User: A lysine lies among acidic side chains at this site on a decapping nuclease. How does my 79-residue minibinder sit there?

Target: PVEVGCFSLDAERRFHADARQLRYYAPPKGGATRVEFDLRDGYSDRYVQRDDNVKERLDHVLRWILPNRYKFALAGSWCLHTDVVTWRGHLTKVACTPYERHEGWLMAVTLLAGTRYMSEMETEEARRQRGTRDARQREMTYWGYKFEQYLCAETPGGIPDPGGVVNTNEAFCTVVRTRLKSHSLVFAGEVDCLSWQRPQQQHSSNYVELKTSRELYTPNQRRNLHRFKLIKWWAQSFLVGVPKIVAGFRDDEGVVRRLQTFETLHIPKMVADDQEAWNGSVCLNFVEAFLTFMKKVVTKDDPKTVYLFSWEPGRDVTYSVHPDSELAFLPDWYVSEMTGASGDRPSPSCSPKPRA

Starting binder: MAKFDEEQFRLFIEEVGRAKDDPELERLLLRFYRQFGGDKKFRKALKKVIKEKLGPDTEDKMSMFDFLTEDYFLDRRKR

This is the structural model for those sequences.
């Protein structure tokens, strides 16, 4: 994948087309892997939680695309020359589908001006489960963000401030462009921090993903990580070109005592000899097959028509078509700009030379 | 925390009896674990079902369900 831009969401969840929320990886002194990070600290008094009831859909990605669409077109063209626009997380779910045994998904797709926009919808089961979380499950969500506070600084070479406020409105997102066989893709994804070492032309070669997981006390616990969690870590980081994952292994009380660095491209090799694990090529082949199928189904260029793709474990992918639907998710401000309805004279033309 | 009462036990046993194969049973057990995994009566009933239907590695299966439950809730927070 090639990074084509970035954006930030500030403390009040407001969009900025810049890197102001980018944080910098601050490893423990001397590269130590033994630490003592208390993830419980600040949960009761230094935690600002974003409103999960706000359905953002693709809006932040679309806010980045509009002022940056010149990066996708030759002069005088409004064509994005892009098959699919989505979030990295939505592609991650599709990639993990061949090995998902428990949770289905819903993907809403709309075709507008030659580009298909894919936005996940919450399943009824996921909504029910979110409403029944207990206190420990809610606190563990905070632990993931707190871990980042121990390892990120606001400036290169800076010092983390674990006494600060964890505010989950804040985010830094990369925007990448890639090709998967015949499919051109543009998607955004949240990245945790940047490992600064030397000036680089692109930041993506130095991004670091931060993860927490329960400590591995037995061989069976290690096998569970390899079979059921590393696939998601791999797919999430691979799709946006994040080369490293730093995992914090915590006890049941929420204290991280051990760090381990994974190289994203090496993760599939860690399970290559396990016939009951997973294969990265199978994941990517499924994404390709799904996009091929989706492109054959989604043929009406209409922002009010939604194609809803549904998958459940043990079943084939199915779809339904919803014309003039309340499921529509592309906002009027985006549709107007991408079709010229805001007063611009239409003069669409496509690039005579596609990108390789 | 949700309570695993007598009606929930009856529903659990009824659904276990309807599961047609091990994958379907495992999905069912995980669904109940997500809701009742902290309840001692449920954990006792679950260990019995695992031992009788899925084999001898009861504690390893319980560990797997706990692991997958954490993953399910945490993954909902990241794009």
């Amino acid at each position: 994948p090639v990074e084509v831009g970035c954006f930030s969401l500030d403390a009040e969840r407001r969009f900025h087309a810049d890197a102001r929320q980018l944080r910098y990886y601050a490893p423990p002194k001397g590269g130590a892997t033994r630490v003592e990070f208390d993830l419980r600290d600040g949960y009761s008094d230094r935690y600002v939680q974003r409103d999960d009831n706000v359905k953002e859909r693709l809006d932040h990605v679309l806010r980045w695309i509009l002022p940056n669409r010149y990066k996708f077109a030759l002069a005088g063209s409004w064509c994005l020359h892009t098959d699919v626009v989505t979030w990295r997380g939505h592609l991650t779910k599709v990639a993990c589908t061949p090995y998902e045994r428990h949770e289905g998904w819903l993907m809403a797709v709309t075709l507008l001006a030659g580009t298909r926009y894919m936005s996940e919808m919450e399943t009824e089961e996921a909504r029910r489960q979110r409403g029944t979380r207990d206190a420990r499950q809610r606190e563990m969500t905070y632990w993931g963000y707190k871990f980042e506070q121990y390892l990120c600084a606001e400036t290169p070479g800076g010092i983390p401030d674990p006494g600060g406020v964890v505010n989950t409105n804040e985010a830094f997102c990369t925007v990448v462009r890639t090709r998967l066989k015949s499919h051109s893709l543009v998607f955004a994804g949240e990245v945790d921090c940047l490992s600064w070492q030397r000036p680089q032309q692109q930041h993506s070669s130095n991004y670091v993903e931060l993860k927490t997981s329960r400590e591995l006390y037995t061989p069976n616990q290690r096998r569970n990580l390899h079979r059921f969690k590393l696939i998601k870590w791999w797919a999430q980081s691979f799709l946006v070109g994040v080369p490293k994952i730093v995992a914090g292994f915590r006890d049941d009380e929420g204290v991280v005592r051990r760090l381990q660095t994974f190289e994203t491209l090496h993760i599939p090799k860690m399970v290559a000899d396990d016939q009951e694990a997973w294969n990265g090529s199978v994941c990517l082949n499924f994404v390709e097959a799904f996009l091929t199928f989706m492109k054959k189904v989604v043929t009406k260029d209409d922002p009010k028509t939604v194609y809803l793709f549904s998958w459940e474990p043990g079943r084939d992918v199915t779809y339904s078509v919803h014309p003039d639907s309340e499921l529509a998710f592309l906002p009027d401000w985006y549709v107007s700009e991408m079709t010229g309805a805001s007063g611009d004279r239409p003069s669409p033309s496509c690039s005579p030379k596609p990108r390789a | 925390m949700a309570k695993f009462d007598e009606e929930q036990f009856r529903l659990f046993i009824e659904e276990v009896g309807r599961a047609k194969d091990d994958p379907e049973l495992e999905r069912l057990l995980l669904r109940f674990y997500r809701q009742f995994g902290g309840d001692k009566k449920f954990r006792k009933a679950l260990k019995k079902v695992i031992k009788e239907k899925l084999g001898p590695d009861t504690e390893d299966k319980m560990s797997m369900f706990d692991f997958l439950t954490e993953d399910y809730f945490l993954d909902r927070r990241k794009r």

Advisor: The binder's tail reaches that lysine, target K211, and the nearby E148, D192 and E209. Its fourth helix runs past target R214, K229 and R250, while its second meets target H102. All structures and binding effects here are predictions, and experiments might show otherwise.

User: Should L30S+F67Y+D71K be avoided?

Advisor: Yes, predicted binding drops sharply. Binder L30 originally touches target H102, F67 lies against target N224, L225 and K229, and D71 pairs with target K232. Reversing a charge beside lysines may cause repulsion, but this design cannot be placed reliably, so the cause is uncertain.

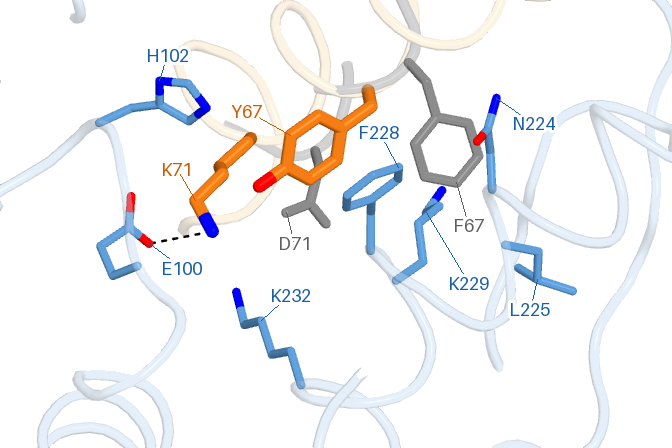
F67Y+D71K near target N224, K229 and K232, with old side chains gray, new ones orange and target residues blue. These views use one predicted model apiece and draw its polar contacts as dashes; some don't hold up in repeat predictions, and the text doesn't count them.

User: Does R31I+M64L+D66Q hurt or help?

Advisor: It helps predicted binding and becomes the running best. Binder Q66 trades a salt bridge to target R214 for hydrogen bonds to R214 and D252, perhaps because a neutral amide suits both charges. Binder L64 still touches target F228, while I31 loses target E125. No change can be credited alone.

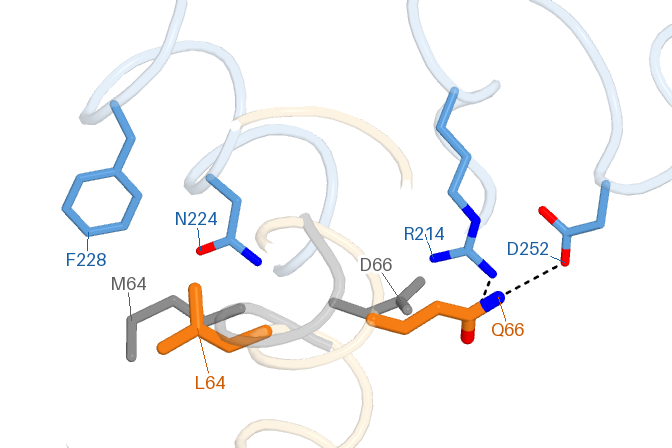
M64L+D66Q with target R214, N224, F228 and D252.

User: Is binding increased, decreased or unchanged by L68F+R76S+R77K+R79N?

Advisor: Greatly decreased, in the prediction. In the running best, binder R76 pairs with target E148, E190 and D192, and R79 with target E56. Those salt bridges vanish, though N79 keeps its backbone hydrogen bonds. Binder F68 adds contact with target F228, and K77 has no stable partner. Removing so much positive charge from the tail may be the cost.

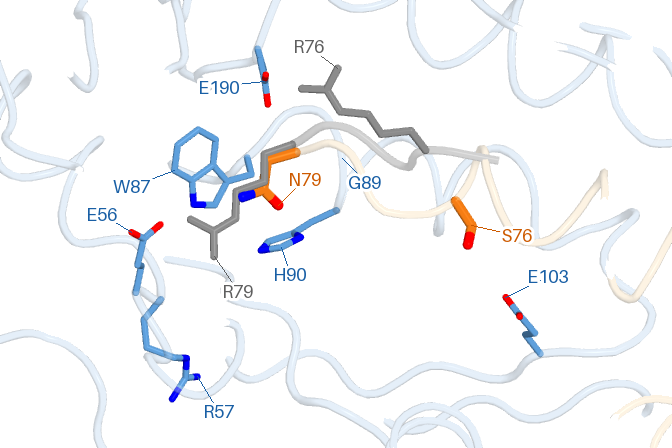
R79N+R76S with target E56, W87, E103 and E190.

User: Should I avoid Y72D+R76Y+K78H?

Advisor: Yes, modelled binding falls steeply. Binder D72 loses the tyrosine's hydrogen bonds to target E100 and K232, and Y76 loses the arginine's acidic partners. H78 only grazes target G89, whereas the lysine bridges target E148, D192 and E209. Leaving that acidic pocket unpaired plausibly contributes.

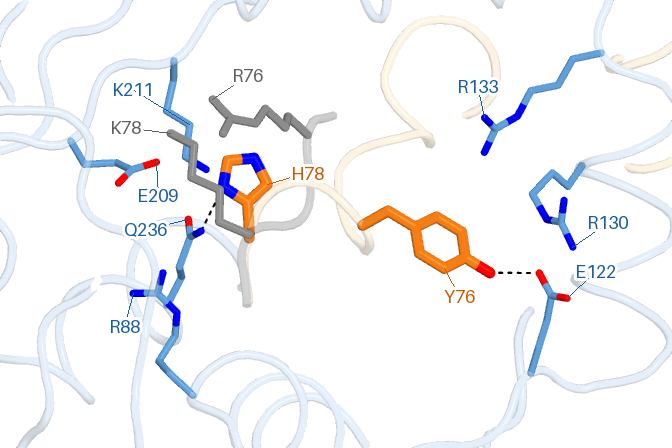
K78H+R76Y with target R88, E209, K211 and Q236.

User: Say whether M1K+D60Y+K78D hurts or helps.

Advisor: It hurts predicted binding badly. Binder residue 1 has no lasting contact either way, and Y60 adds a hydrogen bond to target N224. D78 abandons the acidic pocket for target R88 and Q236, making this charge reversal the likeliest cause.

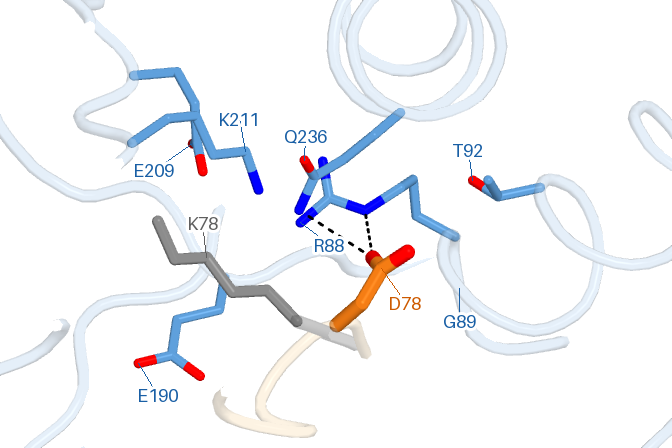
K78D with target R88, E190, E209 and Q236.

User: How would you classify F67D+D75N+R76N?

Advisor: Predicted binding is about unchanged, so the running best stands. Binder D67 replaces aromatic packing with a salt bridge to target K229, N75 loses a hydrogen bond to target W233, and N76 lets go of the acidic pocket. Gains may offset losses, or R76 may be dispensable.

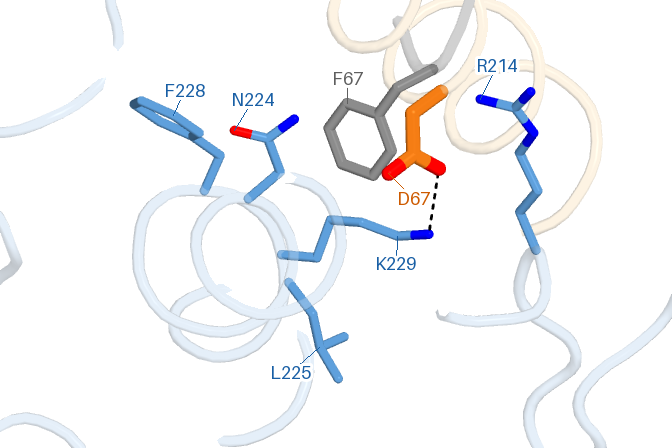
F67D with target R214, N224, F228 and K229.

User: Should L30Y+F67D+D75N be avoided?

Advisor: No, it boosts predicted binding and becomes the running best. Binder Y30 rests against target H102 as the leucine does, while D67 and N75 make only glancing contacts and S63 gains a hydrogen bond to target R214. Comparison with the previous design points to adding Y30, keeping R76, or both, though the contacts don't clearly explain the gain.

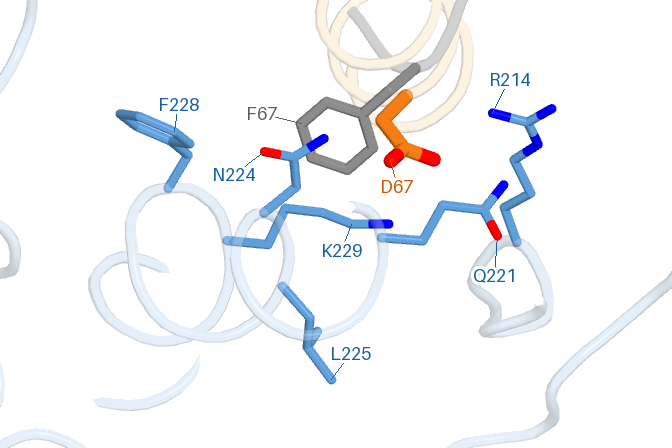
F67D with target R214, Q221, N224 and K229.

User: Does R34H+D67H+K78R help or hurt?

Advisor: It hurts greatly in the prediction, leaving no trustworthy binding position. In the running best, binder R34 bonds with target E103 and Q129, D67 skims target K229, and K78 occupies the acidic pocket. Arginine keeps the lysine's charge but may fit poorly; either histidine could also be responsible.

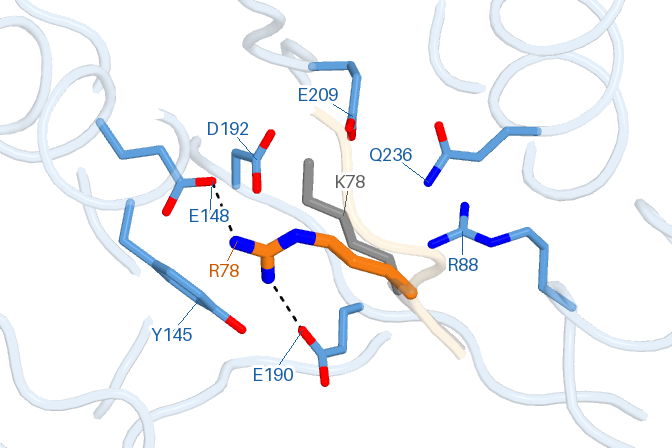
K78R with target E148, E190, D192 and E209.

User: Classify the effect of R27L+Q66S+Y72I+R76V.

Advisor: Computed binding is much decreased. Binder L27 still touches target H102 but loses the arginine's hydrogen bond there and its salt bridge to target E312. S66 releases target R214, I72 leaves target Q129, and V76 gives up the acidic pocket. These losses may add up.

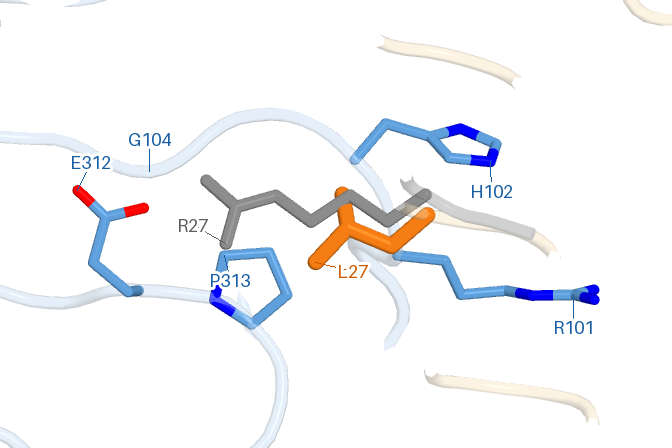
R27L with target H102, E312 and P313.

User: Should L64F+L74F+R79A be avoided?

Advisor: Not necessarily; it's predicted to be about neutral, and isn't carried forward. Binder F64 retains target F228, and F74 retains target M140 and W143. A79 loses the salt bridge to target E56 but still touches target W87 and bonds through its backbone to R88, suggesting that the terminal arginine is optional.

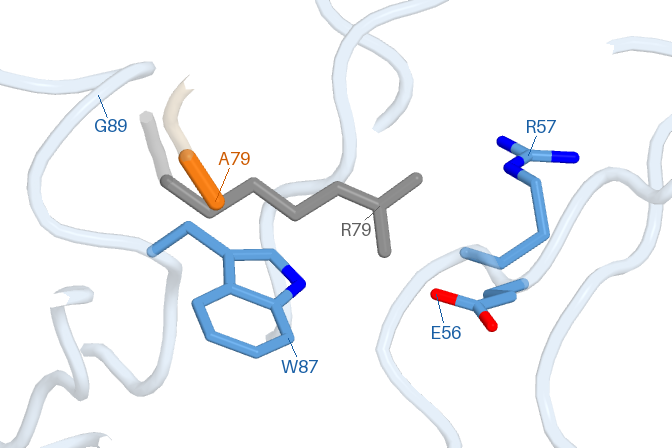
R79A with target E56, R57, W87 and G89.

User: Does R27I+E70D+F73Y hurt or help?

Advisor: It hurts predicted binding. Binder I27 loses the arginine's bonds to target H102 and E312. The shorter D70 keeps target R250 but no longer reaches R136, and Y73 keeps target R133 and Q137 but loses Q129. The missing salt bridges are a plausible cause.

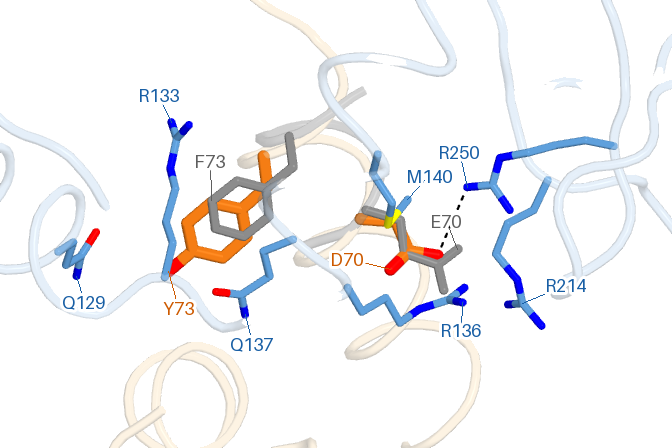
F73Y+E70D with target R133, R136, Q137 and R250.

User: Does E26H+R27Q+L64F+R76K leave binding increased, decreased or unchanged?

Advisor: Sharply decreased, as modelled. Binder residue 26 still only brushes target H102, and F64 keeps target F228. Q27 loses the arginine's polar bonds, K76 finds no steady partner despite its charge, and the unchanged Q66 detaches from target R214. Their effects cannot be separated.

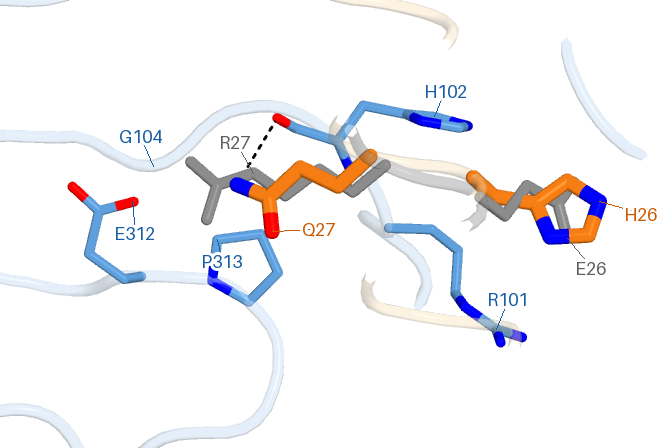
R27Q+E26H with target R101, H102 and E312.

User: Should I avoid R27Q+R34Q+D60E+E70D?

Advisor: Yes, binding is expected to drop. Binder Q27 now hydrogen-bonds to target H102 and E312, and E60 gains a salt bridge to target R223. However, binder positions 27, 34 and 70 lose their salt bridges to target E312, E103 and R136 respectively, which may outweigh that gain.

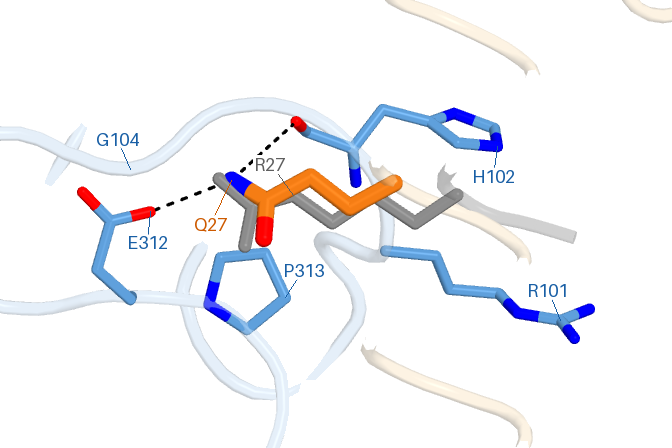
R27Q with target H102, E312 and P313.

User: Say whether E26Q+L68I+L74M helps or hurts.

Advisor: It hurts computed binding. Binder Q26 remains marginal, I68 settles against target H102, and M74 adds contact with target T212 and R250. These contacts don't explain the decline, although binder Q66 also loses its hydrogen bond to target R214.

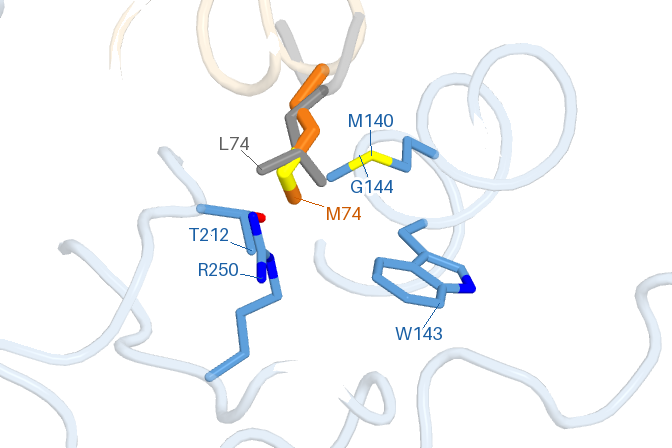
L74M with target M140, W143, T212 and R250.

User: How would you classify Q35R+G38N+L74E+R76G?

Advisor: Predicted binding is increased, making this the running best. Binder E74 gives up target W143 but keeps M140, hydrogen-bonds to T212 and pairs with R250, so an acid seems to suit this spot. Binder N38 gains a hydrogen bond to target D134, while R35 trades one to target R128 for packing, despite their like charges. G76 loses the arginine's salt bridges, but binder R77 pairs with target E148 and may compensate.

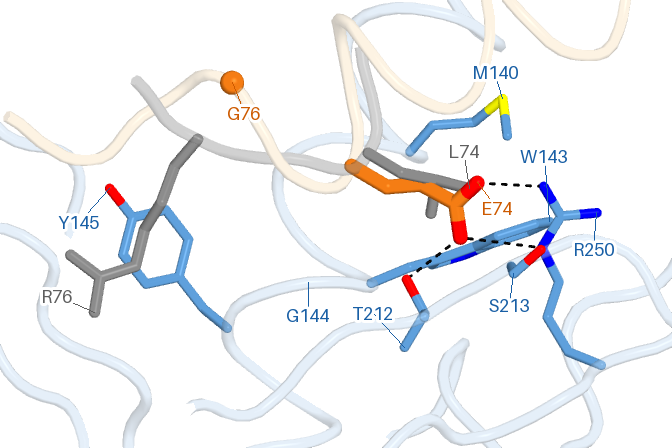
L74E+R76G with target M140, Y145, T212 and R250.

User: Which design is best overall?

Advisor: That last one, with a confidently modelled interface and far better predicted binding than the start. It carries L30Y+R31I+Q35R+G38N+M64L+D66Q+F67D+L74E+D75N+R76G.

Final binder: MAKFDEEQFRLFIEEVGRAKDDPELERLLYIFYRRFGNDKKFRKALKKVIKEKLGPDTEDKMSLFQDLTEDYFENGRKR

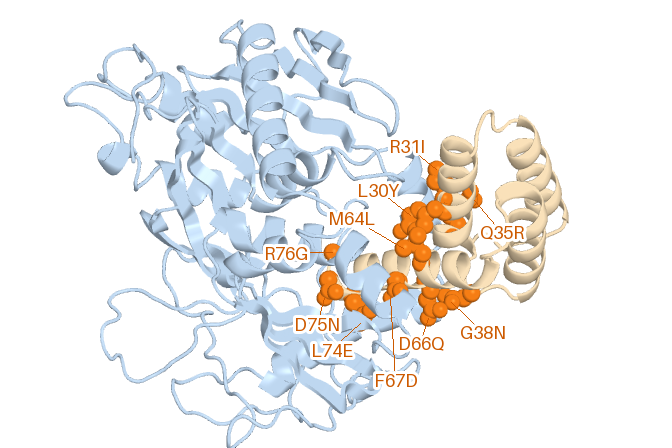
The final complex, with the target pale blue, the binder pale orange and side chains differing from the start as orange spheres.

User: What does this target want from a binder?

Advisor: The changes come in groups, so single-position preferences are inferences. The predictions favor a lysine at binder 78 for the pocket of target E148, D192 and E209, and arginines at binder 27 and 34 for target E312 and E103. Along the fourth helix they favor an amide at 66 and acids at 67, 70 and 74, facing target R136, R214, K229 and R250. Binder Y30, L64 and F73 supply packing against target H102, F228 and R133 respectively.

Binder positions 76 and 79 can each lose their arginine in some combinations. The predictions argue against replacing binder K78 or R27, even with related side chains, and more tentatively against replacing R34, shortening E70 or making position 71 positive.